User: The target is a redoxin domain-containing protein from a Rikenellaceae bacterium: MKRNILITLLLLLTAFAARAQEIVIGERVPDLRPTEWLGAAPAEDDRRATLVVFYHTESQPCVEALPQLDRLARGLKDVRLIVVAMEPKERIAPSLAKYMSAQFYVAIDQSGNAFDSYGIRYVPFGVLVDPKGRAQWIGNPTLATPESLKRNLK

The starting nanobody, numbered sequentially, is: QVQLQESGGGLEQAGDSLRLSCAASGLTISTNDMGWFRQAPGKEREFVAYIVGDVGITYYTNSVKGRFTISRDNAKNTVYLQMNSLKPEDTAVYYCARVRGFPPHRGPSGVSYWGQGTQVTVSS

Structure prediction before any mutation:
């Protein structure tokens, strides 16, 4: 009796630890709860899929990726792009403000909560989220195309 | 038990190069995120360089970009910091660390294991 309870508790602990440290395709992602937005926030009734891109201004790959991310956002009418940075908006506005649009948003995660809950260890890092909040793709967003992302939403 | 042992610190002249080593035991560096931090006299410990264990992507604080390179030798289970074009402001105790999260923002609060530190002194 006590041994079976202990085995069940051990299995539950290992399952929780494993899930808490990574995004799992097909499962709900953590909510983005930014401390603020650079400019306009997405409308509350926005039901598009989302490409979440984790970003840092001191990452050369991130800065070099911005024109390609802009082209990706413009090529996908049914997918909004949300760039998430944990830097103050004064630090990121010079590089990001010109790309903002109805398809391209910038969330400030200055507390680091989104980076932590998504388990982000490097940037740029992309998570494609369907309208129901489930992860459909993860990877390097500079390697994504409109066609590849559309395939992962089907 | 995790142990991180730094070596290679010393007294250098401005413009010189120096390589620090961090030998790890009790963890495998190829699957762990590793970093270098430094603490100058009277200052807080600060992030210097970071390497993502499984993918090998690297990050640097702005003041060392282009001068410092983090690398590793998985066969020796050792992380390195190659420090070129040294400046007096690089004077500090350098710490090897195993990190979690994203160190360029989290700084020392993201560290799970610290090394003992090795002193680097750069004179003009």
């Amino acid at each position: 009796m006590k041994r079976n309870i202990l085995i069940t508790l051990l299995l539950l602990l290992t399952a929780f630890a494993a899930r808490a440290q990574e995004i799992v395709i097909g499962e709900r992602v953590p909510d983005l709860r930014p401390t603020e937005w650079l400019g306009a926030a997405p409308a509350e009734d926005d039901r598009r899929a989302t490409l979440v891109v984790f970003y840092h201004t001191e990452s050369q790959p991130c800065v070099e990726a911005l024109p390609q991310l802009d082209r990706l956002a413009r090529g996908l009418k049914d997918v909004r792009l949300i760039v998430v940075a944990m830097e103050p908006k004064e630090r990121i506005a010079p590089s990001l403000a010109k790309y903002m649009s109805a398809q391209f948003y910038v969330a400030i995660d200055q507390s680091g909560n989104a980076f932590d809950s998504y388990g982000i260890r490097y940037v740029p890092f992309g998570v494609l989220v369907d309208p129901k909040g489930r992860a459909q793709w993860i990877g390097n967003p500079t390697l994504a195309t409109p066609e590849s992302l559309k395939r992962n939403l089907k | 038990q995790v142990q991180l042992q730094e070596s290679g610190g010393g007294l250098e002249q401005a413009g010189d190069s120096l390589r620090l080593s961090c030998a790890a035991s009790g963890l495998t560096i190829s699957t762990n995120d590793m970093g270098w931090f430094r603490q100058a006299p009277g200052k807080e410990r600060e992030f210097v360089a970071y390497i993502v264990g499984d993918v090998g992507i690297t990050y640097y604080t702005n003041s060392v970009k282009g001068r410092f390179t983090i690398s590793r030798d998985n066969a020796k289970n050792t992380v390195y910091l190659q420090m070129n074009s040294l400046k007096p402001e690089d004077t500090a105790v350098y710490y090897c660390a195993r990190v979690r999260g994203f160190p360029p923002h989290r700084g020392p609060s993201g560290v799970s294991y610290w090394g003992q530190g090795t002193q680097v002194t750069v004179s003009s």

Advisor: All structures and binding effects discussed here are predictions, with no measurements behind them.

User: The first candidate is D33Q/P104T. In the binder, D33 of CDR1 forms a salt bridge with target R121, and P104 of CDR3 grazes target H56. What happens?

Advisor: Predicted binding is sharply reduced, and the binder cannot be placed reliably. Glutamine lacks the charge for that bridge, and losing proline may loosen the loop; either could be responsible.

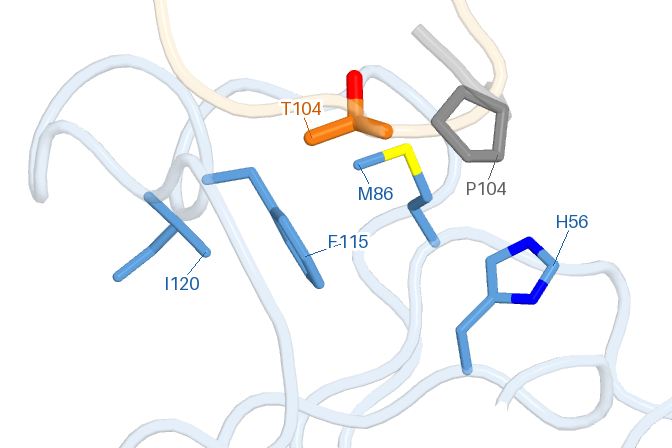
P104T overlaid on the earlier pose near target H56 and M86, with the old side chain gray, the new orange and the target blue. Here and below, any dashes link polar atoms that lie close in one sampled model; the text follows the consensus of the predictions, so the two can differ.

User: What about H105Y/S112D in CDR3? H105 rests against target M86, while S112 has no lasting contact.

Advisor: Predicted binding is essentially unchanged. Y105 lies against target M86 and Q110 and hydrogen-bonds to their backbones, without evident benefit. D112 stays out of contact.

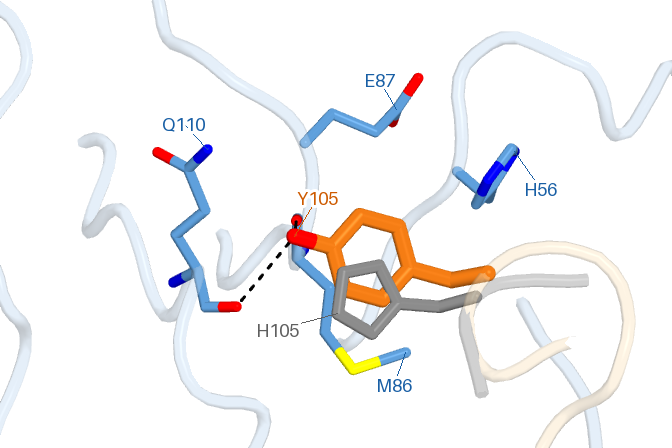
H105Y beside target H56, M86 and Q110.

User: And F102I/H105Y? F102, also in CDR3, touches target H56, M86, F115, Y122 and V123.

Advisor: This candidate is predicted to bind better and becomes the current lead. I102 sits against target F115, I120, R121 and Y122, while Y105 takes over H56. Binder R100 gains a salt bridge to target D116, though binder K65 loses its hydrogen bond to target E58. The smaller isoleucine may make room for tyrosine, so the gain could depend on both.

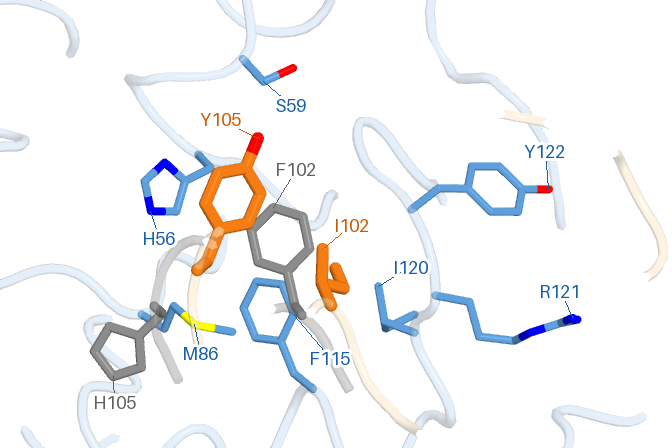
F102I/H105Y among target H56, F115, R121 and Y122.

User: Next is G53K/G101L. G53 in CDR2 brushes target R121, and G101 in CDR3 brushes I120 and R121.

Advisor: It is predicted to bind worse than the current lead. L101 reaches target M86, F115, R121 and Y122, but K53 puts a positive charge beside R121. The binder moves, and its Y50 and D54 lose their bonds to that arginine. Repulsion, crowding or both may be the cause.

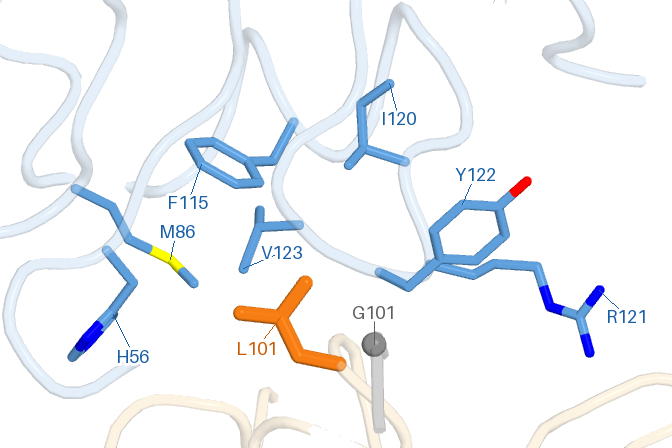
G101L near target F115, R121 and Y122, with the old binder overlaid on the new pose.

User: How does Y59D/Y105V fare? Y59 in CDR2 leans on target Y122 and hydrogen-bonds to the V123 backbone; Y105 touches target H56.

Advisor: Predicted binding is greatly reduced, with no dependable placement. Removing both aromatic rings probably leaves too little surface against the target.

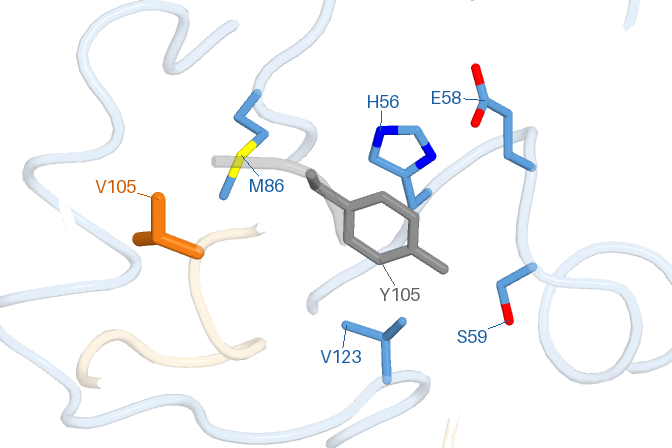
Y105V overlaid on the earlier pose near target H56 and M86.

User: Does Y59I alone affect those contacts with target Y122 and V123?

Advisor: The binder is predicted to bind worse. I59 only skims Y122, the hydrogen bond to V123 disappears, and binder R100 loses its bridge to target D116. Hydrophobicity alone apparently cannot replace tyrosine's reach and hydroxyl.

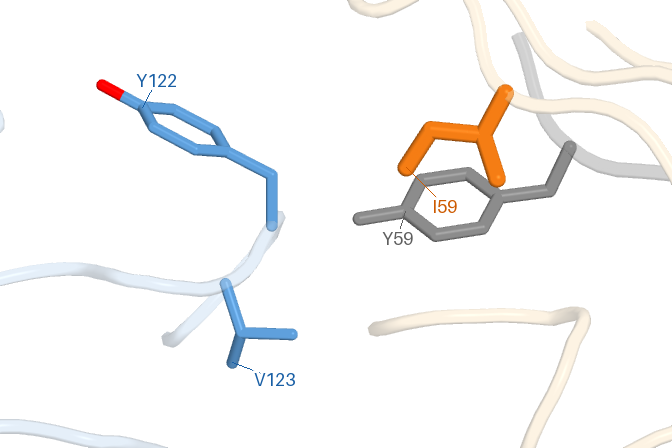
Y59I beside target Y122 and V123.

User: What does G53S do, where glycine just brushes target R121?

Advisor: Predicted binding is improved, making this the current lead. S53 hydrogen-bonds to R121, and binder Y105 adds contacts with target M86 and V123. Binder I102 leaves target F115 and I120, and the R100 bridge goes. A small, uncharged hydroxyl seems to suit the space beside the arginine.

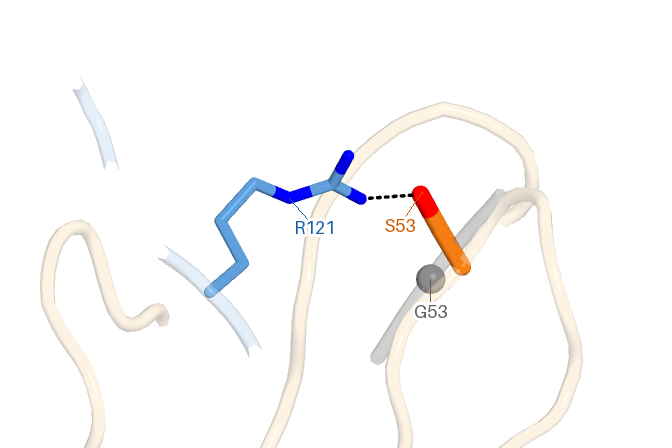
G53S beside target R121.

User: Now V55P/I102F. V55 in CDR2 touches target Y122, and I102 touches R121 and Y122.

Advisor: This pair is predicted to bind much worse. P55 still meets Y122, but binder D54 trades its R121 salt bridge for a backbone hydrogen bond. F102 reaches target H56 and V123 as Y105 loses both. The rings may compete for space, or proline may distort CDR2.

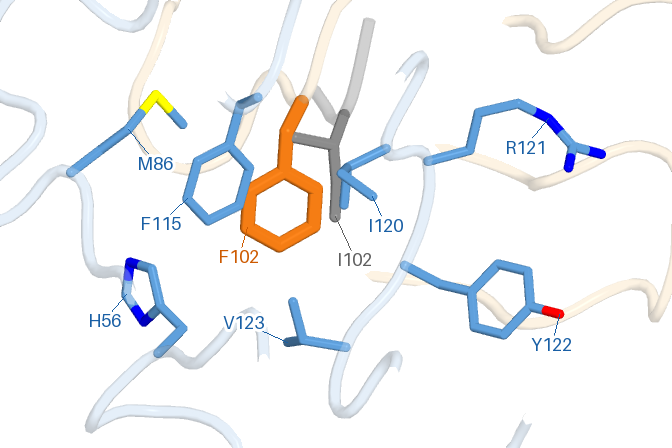
I102F among target H56, M86, Y122 and V123.

User: And G101A by itself, where glycine lies lightly against target I120 and R121?

Advisor: Predicted binding is reduced. A101 only grazes target D116 and I120, which explains little. The loop may need glycine's flexibility or small size.

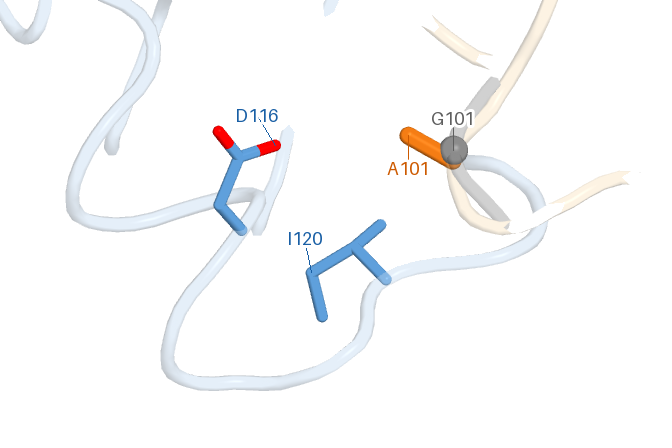
G101A near target D116 and I120.

User: What about V52I/V55P in CDR2? Both valines touch target Y122, and V52 also meets R121.

Advisor: The candidate is predicted to bind far worse, and its position is uncertain. Both candidates containing P55 fare badly, which casts suspicion on proline, but extra bulk at 52 could also matter.

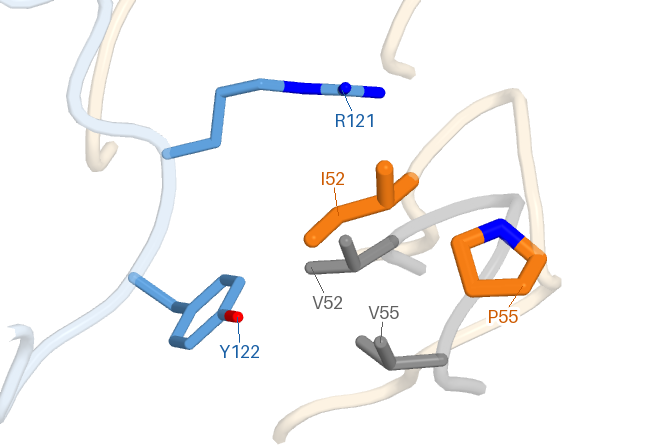
V52I/V55P beside target R121 and Y122.

User: V52S/Y59I changes two binder residues that flank target Y122. What is the result?

Advisor: Predicted binding is heavily reduced, and no trustworthy arrangement emerges. Y59I is already unfavorable alone, and serine probably removes more of the nonpolar cover around Y122.

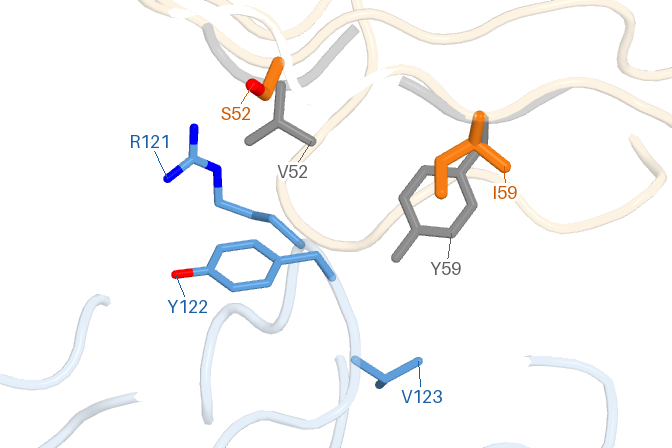
V52S/Y59I overlaid on the earlier pose near target R121, Y122 and V123.

User: Next comes R106K/G110A in CDR3. R106 touches target M86, hydrogen-bonds to the S111 backbone and forms a salt bridge with D116. Binder G110 has no persistent contact.

Advisor: This one is predicted to bind better and becomes the current lead. K106 keeps M86 and the D116 bridge but loses the S111 bond, while A110 remains out of contact. Binder V52 also leaves target R121. These contacts do not explain the gain; lysine might fit more easily, or alanine might steady the loop.

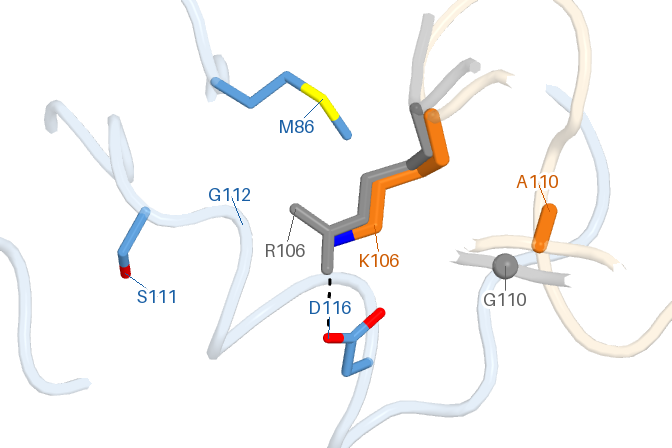
R106K/G110A with target M86, S111 and D116.

User: How about Y50I/I102L? Y50 in CDR2 hydrogen-bonds to the backbone of target R121, and I102 now touches R121, Y122 and V123.

Advisor: Predicted binding is much reduced, leaving no credible model of the complex. Isoleucine cannot supply Y50's hydrogen bond, and leucine branches differently from I102. Their effects cannot be separated.

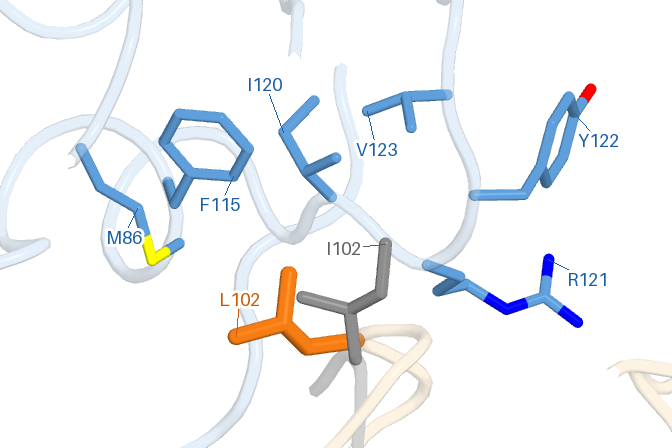
I102L overlaid on the earlier pose near target R121, Y122 and V123.

User: And Y50F/K106E, given Y50's bond to target R121 and K106's contacts with target M86 and D116?

Advisor: It is predicted to bind far worse. The binder sits differently, with F50 scarcely reaching R121 and E106 retaining only M86. Binder I102 and Y105 also lose target V123. The missing hydroxyl and an acid replacing D116's positive partner are both plausible causes.

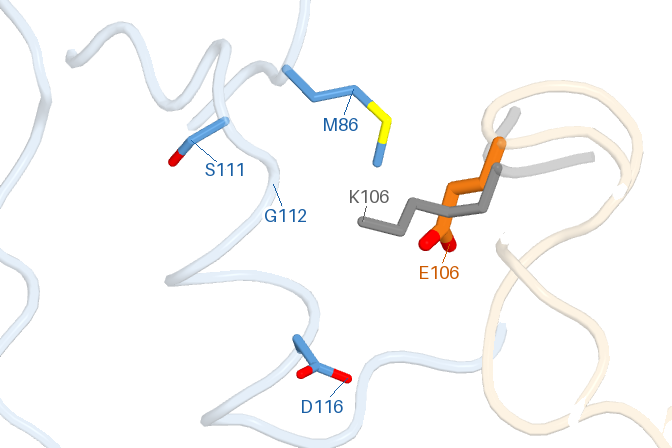
K106E near target M86 and D116.

User: What happens with D33G/K106H? The original residues form salt bridges with target R121 and D116, respectively.

Advisor: Predicted binding is severely reduced, and the binder's placement is unresolved. Glycine has no side chain and histidine is mostly neutral, so both bridges are probably lost.

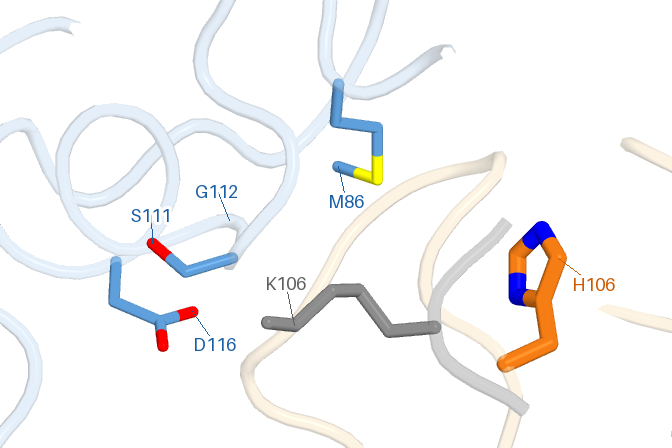
K106H overlaid on the earlier pose near target M86 and D116.

User: Does I29V matter? This CDR1 residue has no regular contact with the target.

Advisor: Predicted binding stays about the same, so the current lead stands. V29 is also out of contact, which likely makes this small trim harmless.

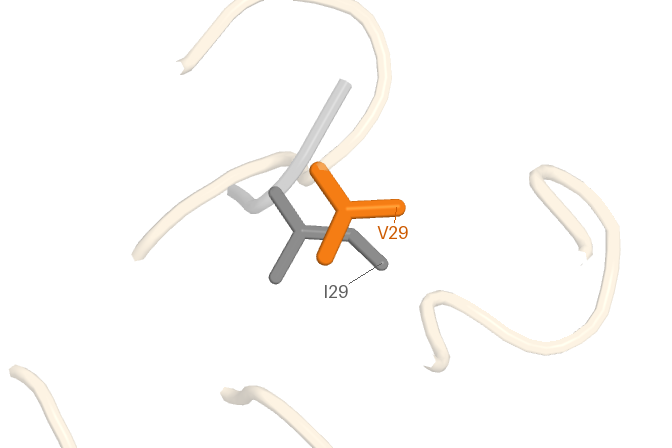
I29V, with no target residue close enough to draw.

User: And R100S in CDR3, where arginine now only grazes target R19?

Advisor: Predicted binding is practically unchanged, and the mutation is not kept. S100 makes no lasting contact, and binder I102 loses target V123. With its D116 bridge already gone, R100 appears to contribute little.

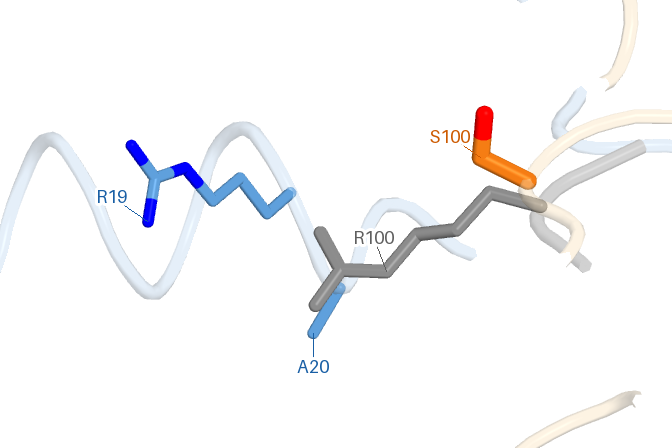
R100S near target R19 and A20.

User: What about Y50H/Y59V? These tyrosines hydrogen-bond to the backbone of target R121 and V123, respectively, and Y59 also touches Y122.

Advisor: The candidate is predicted to bind much worse, with no convincing placement. Valine's side chain cannot hydrogen-bond, and histidine may be too short to stand in for tyrosine.

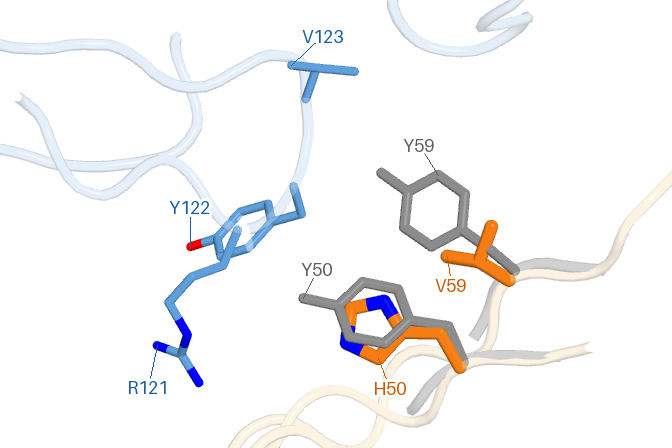
Y50H/Y59V overlaid on the earlier pose near target R121, Y122 and V123.

User: Which design is best overall, and what does this target want?

Advisor: The best carries G53S/F102I/H105Y/R106K/G110A. It is predicted to bind far better than the starting nanobody, with a confidently modelled interface: QVQLQESGGGLEQAGDSLRLSCAASGLTISTNDMGWFRQAPGKEREFVAYIVSDVGITYYTNSVKGRFTISRDNAKNTVYLQMNSLKPEDTAVYYCARVRGIPPYKGPSAVSYWGQGTQVTVSS

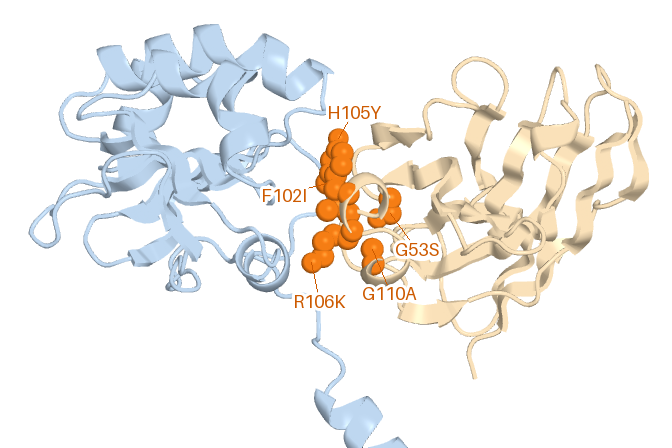
The final complex, with the target pale blue, the binder pale orange and mutated side chains as orange spheres.

The predictions favor a binder that surrounds the target's R121, Y122 and V123 loop. R121 takes salt bridges from binder D33 and D54, a hydrogen bond from a small polar S53, and a backbone bond from Y50. Target Y122 is covered by nonpolar V52, V55 and I57, together with Y59, which also bonds to the V123 backbone.

In CDR3, they favor glycine at 101, isoleucine at 102 paired with tyrosine at 105 against target H56, M86 and V123, and a positive residue at 106 facing target D116. Binder positions 29 and 100 tolerate the mutations tried.

The clearest things to avoid are shortening Y59 and enlarging G101. Replacing D33 or Y50, adding positive charge at 53, placing proline at 55 and removing the positive charge at 106 also look unfavorable, though each appears only alongside another mutation.